An exposed phenylalanine sits on a helix of Protein mmf1, from Dothideomycetes, with a methionine nearby and acidic residues on either side. The binder facing this site is an antibody Fv. Structures and outcomes here all come from computation, so no statement about binding rests on an experiment.

Target sequence: MIEGTVQDRTKQILQNLASVLEAAGSDMSRVIKVNIFLTDMGDFGAMNEVYDTFFTAPKPARTCVAVKSLPLGTDVEIECIASTDSPKL

Starting design: VH: EVQLQQSGPELVKPGASVKISCKASGYIFDIVFAHWVKQSHGKSLEWVGYTFIQNGKTGYNQKFKSKATLTLDNSSRTAYMELRSLTSEDSAVYYCVRQDYDDYNNNFIYWGQGTTLTVSS VL: DIKMTQSPSSMYASLGERVTITCKASQGLYKALSWFQQKPGKSPKTLIYRISNLMDGVPSRFSGSGSGQDYSLTISSLEYEDMGIYYCLQSLGKSLTFGAGTKLELK

Computed backbone of the complex, before any changes:
Amino acid sequence: MIEGTVQDRTKQILQNLASVLEAAGSDMSRVIKVNIFLTDMGDFGAMNEVYDTFFTAPKPARTCVAVKSLPLGTDVEIECIASTDSPKL
Amino acid sequence: EVQLQQSGPELVKPGASVKISCKASGYIFDIVFAHWVKQSHGKSLEWVGYTFIQNGKTGYNQKFKSKATLTLDNSSRTAYMELRSLTSEDSAVYYCVRQDYDDYNNNFIYWGQGTTLTVSS
Amino acid sequence: DIKMTQSPSSMYASLGERVTITCKASQGLYKALSWFQQKPGKSPKTLIYRISNLMDGVPSRFSGSGSGQDYSLTISSLEYEDMGIYYCLQSLGKSLTFGAGTKLELK
């Protein structure tokens, strides 16, 4: 990936999260918390515009923080918490 | 309503430094940027840099990196811009510009009243 | 940096006229496009955020549209108080960048 942007990486991460959620019996609409880690807060705008394409209102709670570095030298990392099933009651 | 209060106008001599403040009143989000923007008389606007209000991290326009220092007072959440080694080319109106993101991805942009800097020889 | 090309640089219009101002970005902006107005001797006032959403207190005669690289601000029926300079602003990139402005004057 010679010319990847933070937008491209954000999109790939969110697509991967969507796939993991699907495999776990969930989906993006069931996400309740998202944590976003950036190495440069100047990337927030670009990350956020891609993020907006994956979530509809009401959007999950969100924390975004700047960190010194991330694994593999990436500029963005995203994790989430989601519900998986309705109660059987 | 978000309101931004900047420090008053400055008249200074070449070679001096000034420190301009910007304090927001009202609403507080976790994702807030304080930007600084230079407007020269009759000229387009130039972005100087930002301070991320949550933790004071900064980013600069390369053009201004040797001219400006952006800081944050954590206790008051007051953003500052220091301009150094002033010349007549630094004479301008400087705006703080607050950028707020909410949980609905709204991206609100608020302008301070401006601080006029005059550098006279 | 993302370049913003705004046109026209100035224009004259009559009261009640429909006015359209355009900005072209050097790359797609998603929805990271705002419009603001500046009157002589005054600070800027944001009119529109995220392409088309009006800030509170902005009259409904203002509207925004666009996608990709091309954006427009429209005043449906010009009023005397609308005289001033209008700017577009992109907030996608690491820096904020601005159009050069459109001075709107009464004919």
């Amino acid at each position: 990936m010679i010319e990847g942007t933070v937008q491209d990486r954000t999109k790939q991460i969110l697509q991967n999260l969507a796939s993991v959620l699907e495999a776990a019996g969930s989906d993006m609409s069931r996400v309740i918390k998202v944590n976003i880690f950036l190495t440069d807060m100047g990337d927030f705008g670009a990350m956020n515009e891609v993020y907006d394409t994956f979530f509809t209102a009401p959007k999950p709670a969100r924390t975004c923080v700047a960190v010194k570095s991330l694994p593999l030298g990436t500029d963005v990392e995203i994790e989430c918490i989601a519900s998986t099933d309705s109660p059987k009651l | 309503e978000v309101q931004l209060q900047q420090s008053g106008p400055e008249l200074v001599k070449p070679g001096a430094s000034v420190k301009i403040s910007c304090k927001a009143s009202g609403y507080i989000f976790d994702i807030v940027f304080a930007h600084w923007v230079k407007q020269s008389h009759g000229k387009s606007l130039e972005w100087v840099g930002y301070t991320f209000i949550q933790n004071g991290k900064t980013g600069y326009n390369q053009k201004f990196k040797s001219k400006a220092t952006l800081t944050l007072d954590n206790s008051s959440r007051t953003a500052y811009m220091e301009l150094r080694s002033l010349t007549s080319e630094d004479s301008a109106v400087y705006y703080c510009v607050r950028q707020d993101y909410d949980d609905y991805n709204n991206n609100f942009i608020y302008w301070g009243q401006g601080t006029t800097l005059t550098v006279s020889s | 940096d993302i370049k913003m090309t705004q046109s026209p640089s100035s224009m004259y219009a009559s009261l009640g006229e429909r006015v359209t101002i355009t900005c072209k970005a050097s790359q797609g902006l998603y929805k990271a496009l705002s419009w603001f107005q500046q009157k002589p001797g005054k600070s800027p006032k944001t009119l529109i955020y995220r392409i088309s959403n009006l800030m509170d207190g902005v009259p409904s005669r203002f509207s925004g549209s666009g996608s990709g690289q091309d954006y427009s601000l429209t005043i449906s029926s010009l009023e005397y108080e609308d005289m001033g300079i209008y700017y577009c602003l992109q907030s996608l990139g690491k820096s904020l960048t601005f159009g050069a402005g459109t001075k709107l004057e009464l004919k």

The phenylalanine is Phe44, the methionine Met41, and the acids Asp40, Asp43, Glu49 and Asp52. Numbering runs sequentially along each chain, with no antibody scheme. Residues without a heavy-chain or light-chain label belong to the target. Each variant is made from the running best and compared with it.

## Variant 1

Q: What does light-chain R50P, in CDR-L2, do?

A: It makes a far poorer predicted binder. The arginine forms salt bridges with Glu49 and Asp52, whereas with proline the complex cannot be modelled reliably. Losing the charge is a likely cause, though proline may also distort the loop.

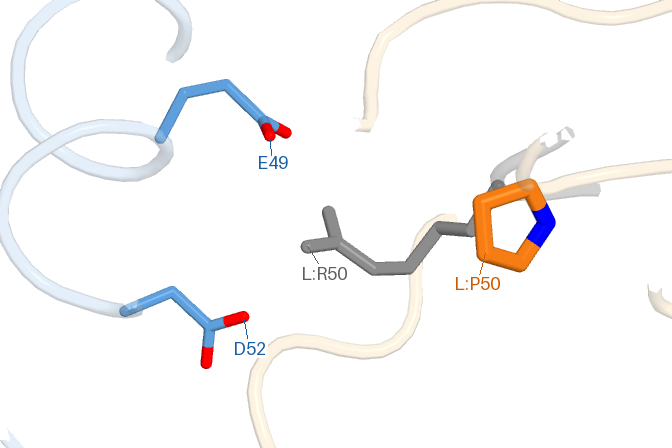
Light-chain R50P beside Glu49 and Asp52, with the old side chain gray, the new one orange and target residues blue. Throughout, dashed lines are the polar contacts of just the one model drawn; the text goes by what most predictions agree on, which may be fewer bonds.

## Variant 2

Q: How does heavy-chain Y104D, in CDR-H3, fare?

A: It comes out ahead in the prediction and becomes the running best. The tyrosine rests against Ala57, while the aspartate hydrogen-bonds through its backbone to Lys59. A small acid may suit the lysine's surroundings, although no salt bridge appears.

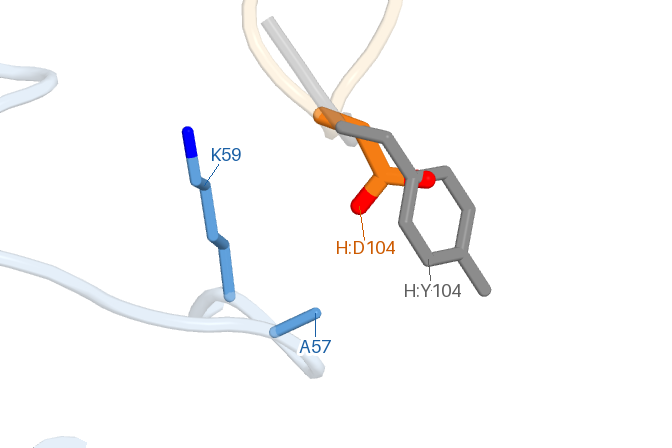
Heavy-chain Y104D with Ala57 and Lys59.

## Variant 3

Q: What follows from heavy-chain I31V and Y101R with light-chain L92E?

A: The variant ranks far worse, and the binder shifts position. Heavy-chain Val31 only grazes Phe44, which the isoleucine lay against. Heavy-chain Arg101 gives up the tyrosine's contacts with Phe44 and Asn48 for Gly45 and a salt bridge to Glu49. Light-chain Glu92 leaves Ala46 and Glu49 to hydrogen-bond with Gln7. Heavy-chain Phe33 also loses Met41 and Phe44, suggesting that the new polar bonds cannot replace hydrophobic packing.

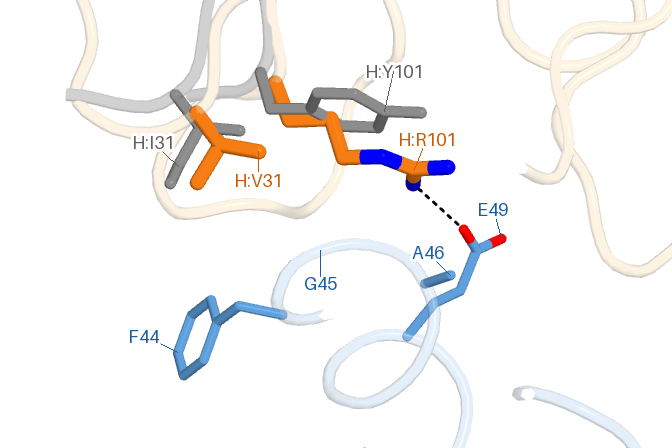
Heavy-chain Y101R and I31V near Phe44, Gly45 and Glu49, with the old binder laid onto the new pose.

## Variant 4

Q: Does light-chain K31R, in CDR-L1, change anything?

A: The prediction stays about level, and the running best stands. Lysine and arginine both hydrogen-bond to Glu49 through their backbone, so the side chain probably matters little.

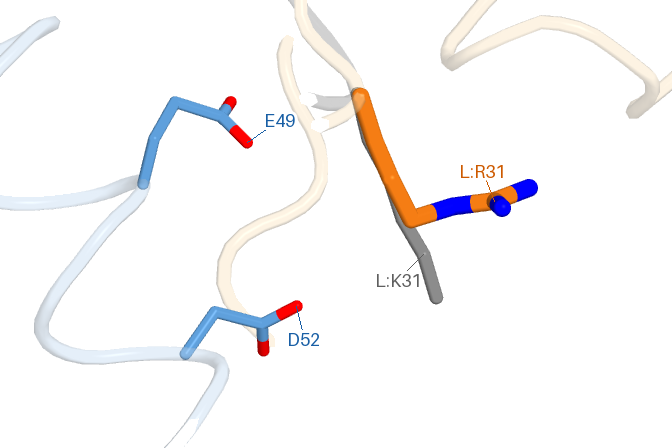
Light-chain K31R with Glu49 and Asp52.

## Variant 5

Q: What happens with heavy-chain F52V, in CDR-H2, and light-chain S95A, in CDR-L3?

A: The pair is predicted to improve binding and is carried forward. Valine keeps the phenylalanine's contact with Met41, and light-chain position 95 makes no lasting target contact either way. Elsewhere, heavy-chain Ile31 reaches Met41, and the backbones of heavy-chain Asp102 and Asn105 bond to Arg62 and Asn48, respectively. Heavy-chain Tyr50 loses its hydrogen bonds to Asp40 and Gly42. The gain may come from this resettling, but neither mutation can be credited alone.

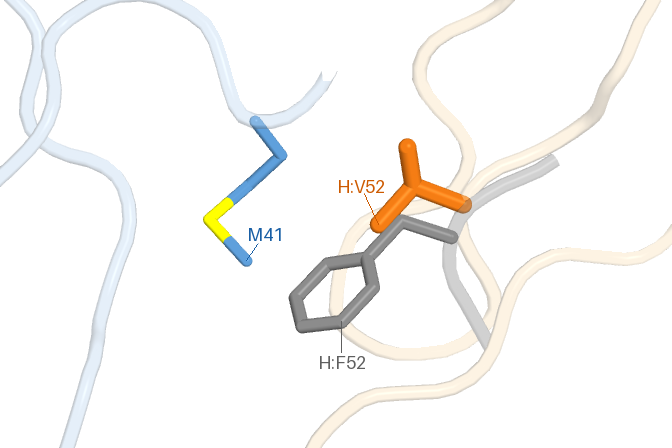
Heavy-chain F52V with Met41.

## Variant 6

Q: How do light-chain R50F and L92W do together?

A: They fall far behind in the prediction. The phenylalanine has no stable target contact to replace the arginine's salt bridges. The tryptophan still touches Ala46 and hydrogen-bonds to Glu49, but lacks the leucine's backbone bond with Ala46. CDR-H3 also loses bonds to Asn48, Lys59 and Arg62. The missing charge is a plausible cause, though either mutation could contribute.

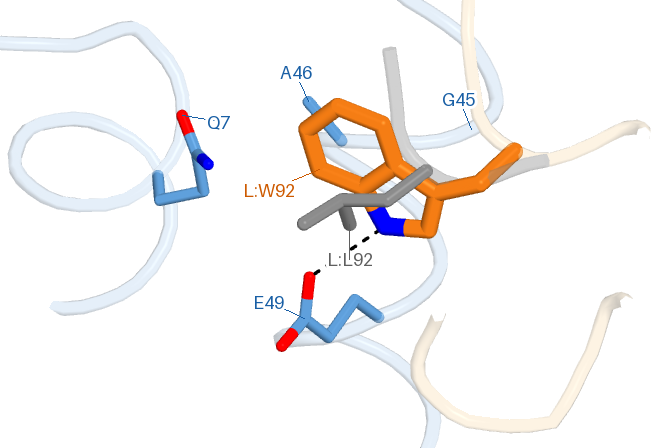
Light-chain L92W among Gln7, Gly45, Ala46 and Glu49.

## Variant 7

Q: What about heavy-chain V52L with light-chain L92W?

A: This is a much poorer predicted binder. The old side chains touch Met41 on the heavy-chain side and Ala46 and Glu49 on the light-chain side, but the variant has no dependable modelled position. Heavy-chain position 52 accommodates both valine and phenylalanine, so the bulky tryptophan is the likelier suspect, though it is never tested alone.

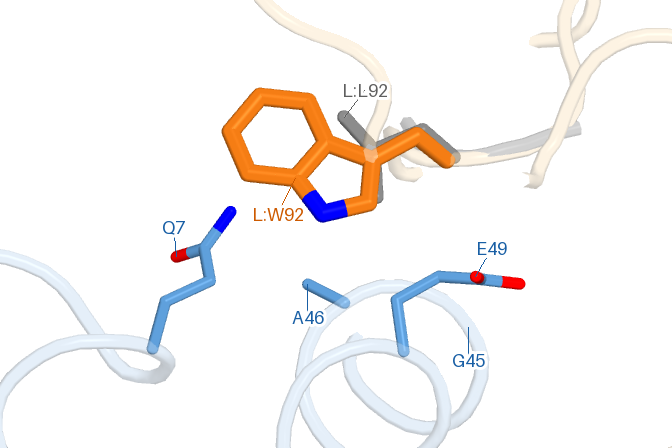
Light-chain L92W with Gln7, Gly45, Ala46 and Glu49.

## Variant 8

Q: Where do heavy-chain I31N and Y101R leave the design?

A: It ranks worse. The asparagine keeps Met41 but loses the isoleucine's contacts with Phe44 and Cys64. The arginine still lies against Phe44 but misses Asn48, and CDR-H3 backbone bonds to Asn48 and Arg62 disappear. Polar side chains probably cover this hydrophobic patch less well.

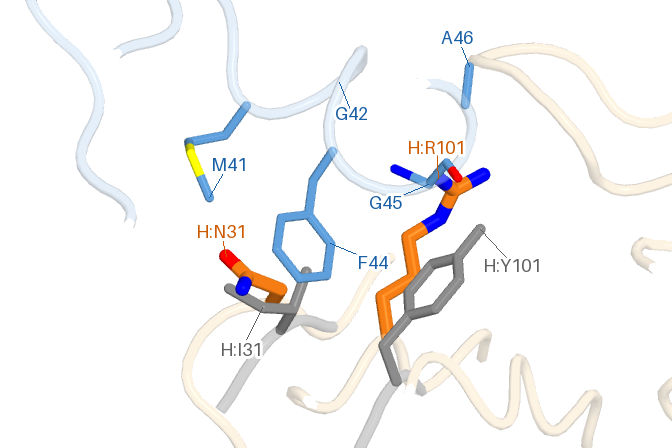
Heavy-chain Y101R and I31N near Met41 and Phe44, with the old binder laid onto the new pose.

## Variant 9

Q: What is the effect of heavy-chain I28T and light-chain K31N?

A: Predicted binding is about the same, and neither is kept. Heavy-chain position 28, in CDR-H1, has no persistent target contact before or after. Light-chain Asn31 retains the backbone bond to Glu49, so a positive charge seems unnecessary there. Contacts gained by CDR-H2 may offset bonds lost by CDR-H3.

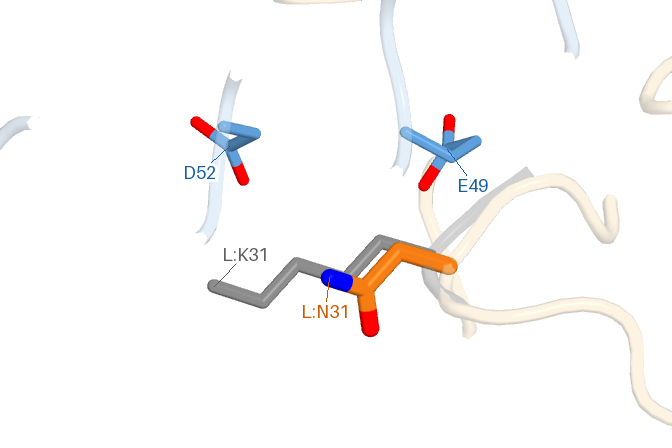
Light-chain K31N with Glu49 and Asp52.

## Variant 10

Q: How does light-chain K31H compare?

A: It ranks about even, leaving the running best in place. Histidine makes the same backbone bond to Glu49 as lysine, which fits a contact largely indifferent to the side chain.

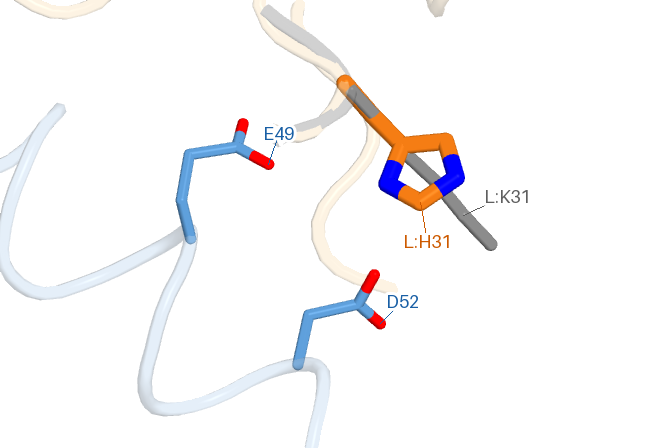
Light-chain K31H with Glu49 and Asp52.

## Variant 11

Q: What comes of light-chain K31Q, R50A and K94Y?

A: Together they are predicted to impair binding severely. The glutamine preserves the backbone bond to Glu49, but the alanine loses the salt bridges to Glu49 and Asp52. The tyrosine, in CDR-L3, lies against Asp40 and Gly42 without the lysine's salt bridges to Asp40 and Asp43. Leaving both acidic pairs without these partners is the probable cause, though their shares cannot be separated.

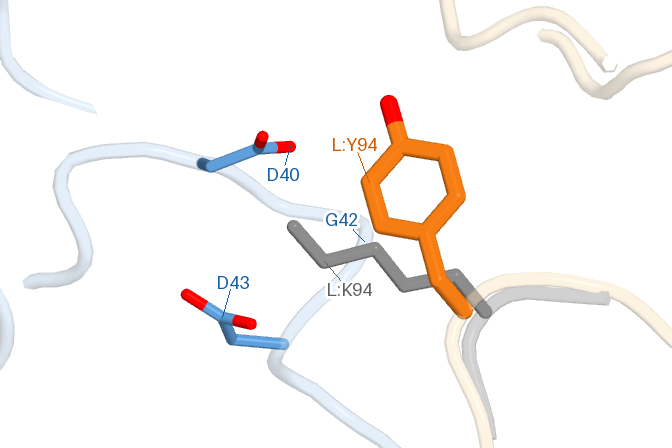
Light-chain K94Y with Asp40, Gly42 and Asp43.

## Variant 12

Q: How does heavy-chain Y101L fare alongside light-chain Y30W and K31M?

A: The variant ranks far worse. Beforehand, heavy-chain Tyr101 touches Phe44 and Asn48, and light-chain Tyr30 touches Glu49 and Val50. Afterwards there is no trustworthy model of the complex to explain the drop. Since light-chain position 31 tolerates several side chains, the tyrosine replacements are the more likely causes.

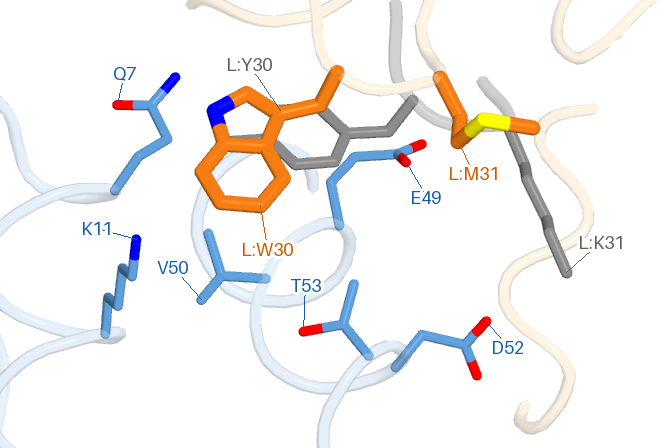
Light-chain Y30W and K31M near Glu49, Val50, Asp52 and Thr53.

## Variant 13

Q: What do heavy-chain Y50F and V52F do with light-chain L92Y?

A: They give a better predicted binder, which becomes the running best. Heavy-chain Phe50 adds Met41 to the tyrosine's contact with Gly42, and the restored heavy-chain Phe52 touches Met41 as valine does. Light-chain Tyr92 keeps the leucine's contacts, including the backbone bond with Ala46, and also packs against and hydrogen-bonds to Gln7. Aromatic rings suit methionine, and tyrosine may reach Gln7 without the disruption seen in the tryptophan variants. No mutation is isolated, so the credit stays with the group.

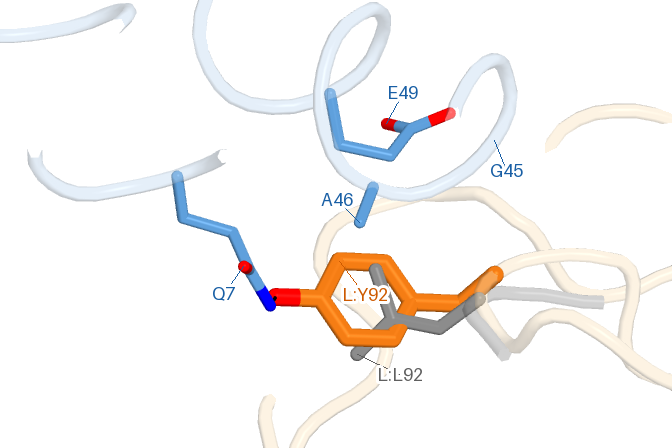
Light-chain L92Y among Gln7, Gly45, Ala46 and Glu49.

## Variant 14

Q: What does light-chain G93S, in CDR-L3, do?

A: It comes out behind in the prediction. Glycine and serine both just brush Gly42, and light-chain Lys94 gains contact there, so the contacts do not explain the loss. The loop may need a backbone shape that glycine adopts more easily.

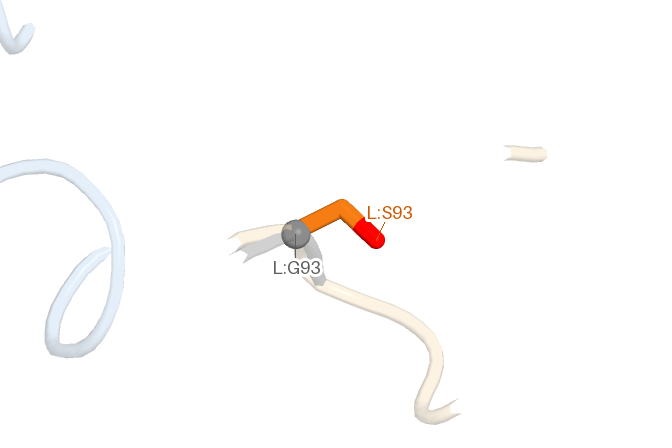
Light-chain G93S, with no target residue close enough to be drawn.

## Variant 15

Q: What results from heavy-chain Y101A and N105E with light-chain Y92A?

A: The result is a far poorer predicted binder, with no reliable placement on the target. The alanines remove the rings that meet Phe44 on one side and Gln7, Ala46 and Glu49 on the other. Heavy-chain Asn105 hydrogen-bonds to Asn48, Asp52 and Arg62, and a glutamate there could repel Asp52. Any of these changes might be responsible.

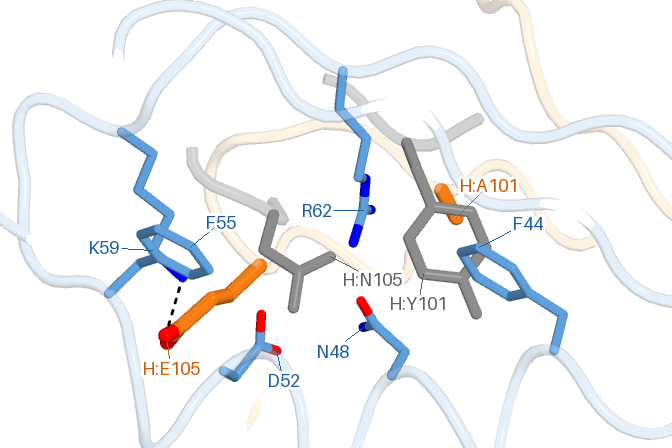
Heavy-chain N105E and Y101A near Phe44, Asn48, Asp52 and Arg62.

## Variant 16

Q: How do heavy-chain K57V, in CDR-H2, and light-chain G93L fare?

A: They are predicted to impair binding. Valine touches Ala66 as lysine does, and leucine, like glycine, only skims Gly42, while heavy-chain Asn105 stops packing against Asp52. These contacts explain little, but the earlier serine result points toward the loss of glycine.

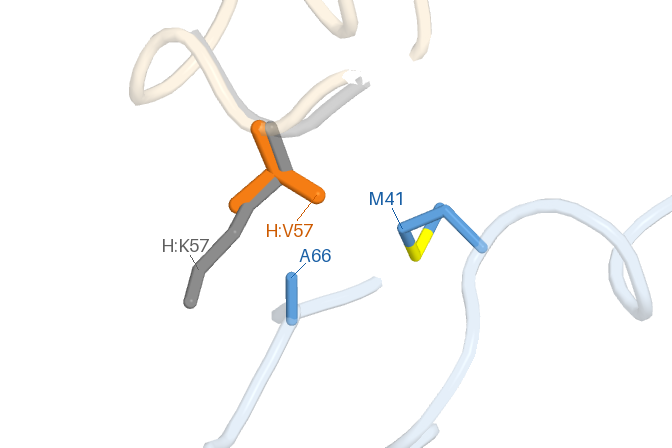
Heavy-chain K57V with Met41 and Ala66.

## The overall best

Variant 13 is the overall best and ranks far better than the start, with a confidently predicted interface. It carries heavy-chain Y50F and Y104D and light-chain L92Y and S95A, while heavy-chain position 52 is back to phenylalanine.

Final design: VH: EVQLQQSGPELVKPGASVKISCKASGYIFDIVFAHWVKQSHGKSLEWVGFTFIQNGKTGYNQKFKSKATLTLDNSSRTAYMELRSLTSEDSAVYYCVRQDYDDDNNNFIYWGQGTTLTVSS VL: DIKMTQSPSSMYASLGERVTITCKASQGLYKALSWFQQKPGKSPKTLIYRISNLMDGVPSRFSGSGSGQDYSLTISSLEYEDMGIYYCLQSYGKALTFGAGTKLELK

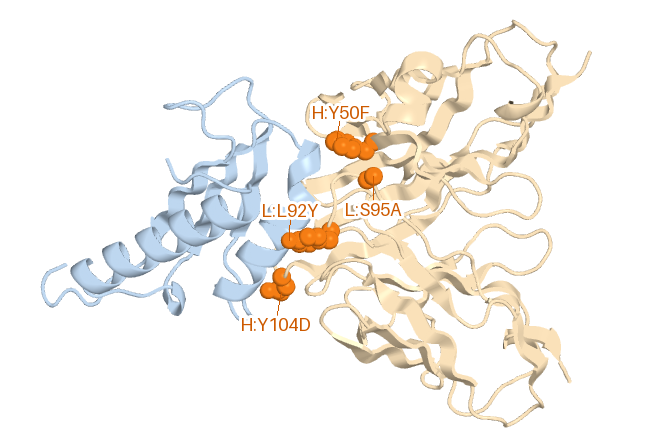
The whole final complex, with the target pale blue, the binder pale orange and side chains that differ from the start as orange spheres.

## What this target wants

The predictions favor hydrophobic cover over Met41 and Phe44, supplied by heavy-chain Ile31, Phe33, Phe50, Phe52 and Tyr101. They also favor positive partners for the acids: light-chain Arg50 for Glu49 and Asp52, and, on less direct evidence, light-chain Lys94 for Asp40 and Asp43.

Small polar residues suit the tip of CDR-H3, where heavy-chain Asp104 bonds to the Lys59 backbone and heavy-chain Asn105 to Asn48, Asp52 and Arg62. The best design has tyrosine at light-chain position 92, bridging Gln7 and Ala46, with glycine next to it. Light-chain position 31 works through its backbone and accepts lysine, arginine, asparagine or histidine.

The predictions argue against replacing light-chain Arg50 or Gly93. They also disfavor variants that replace heavy-chain Ile31 or Tyr101, or put tryptophan, glutamate or alanine at light-chain position 92, although those mutations are only tested in combination.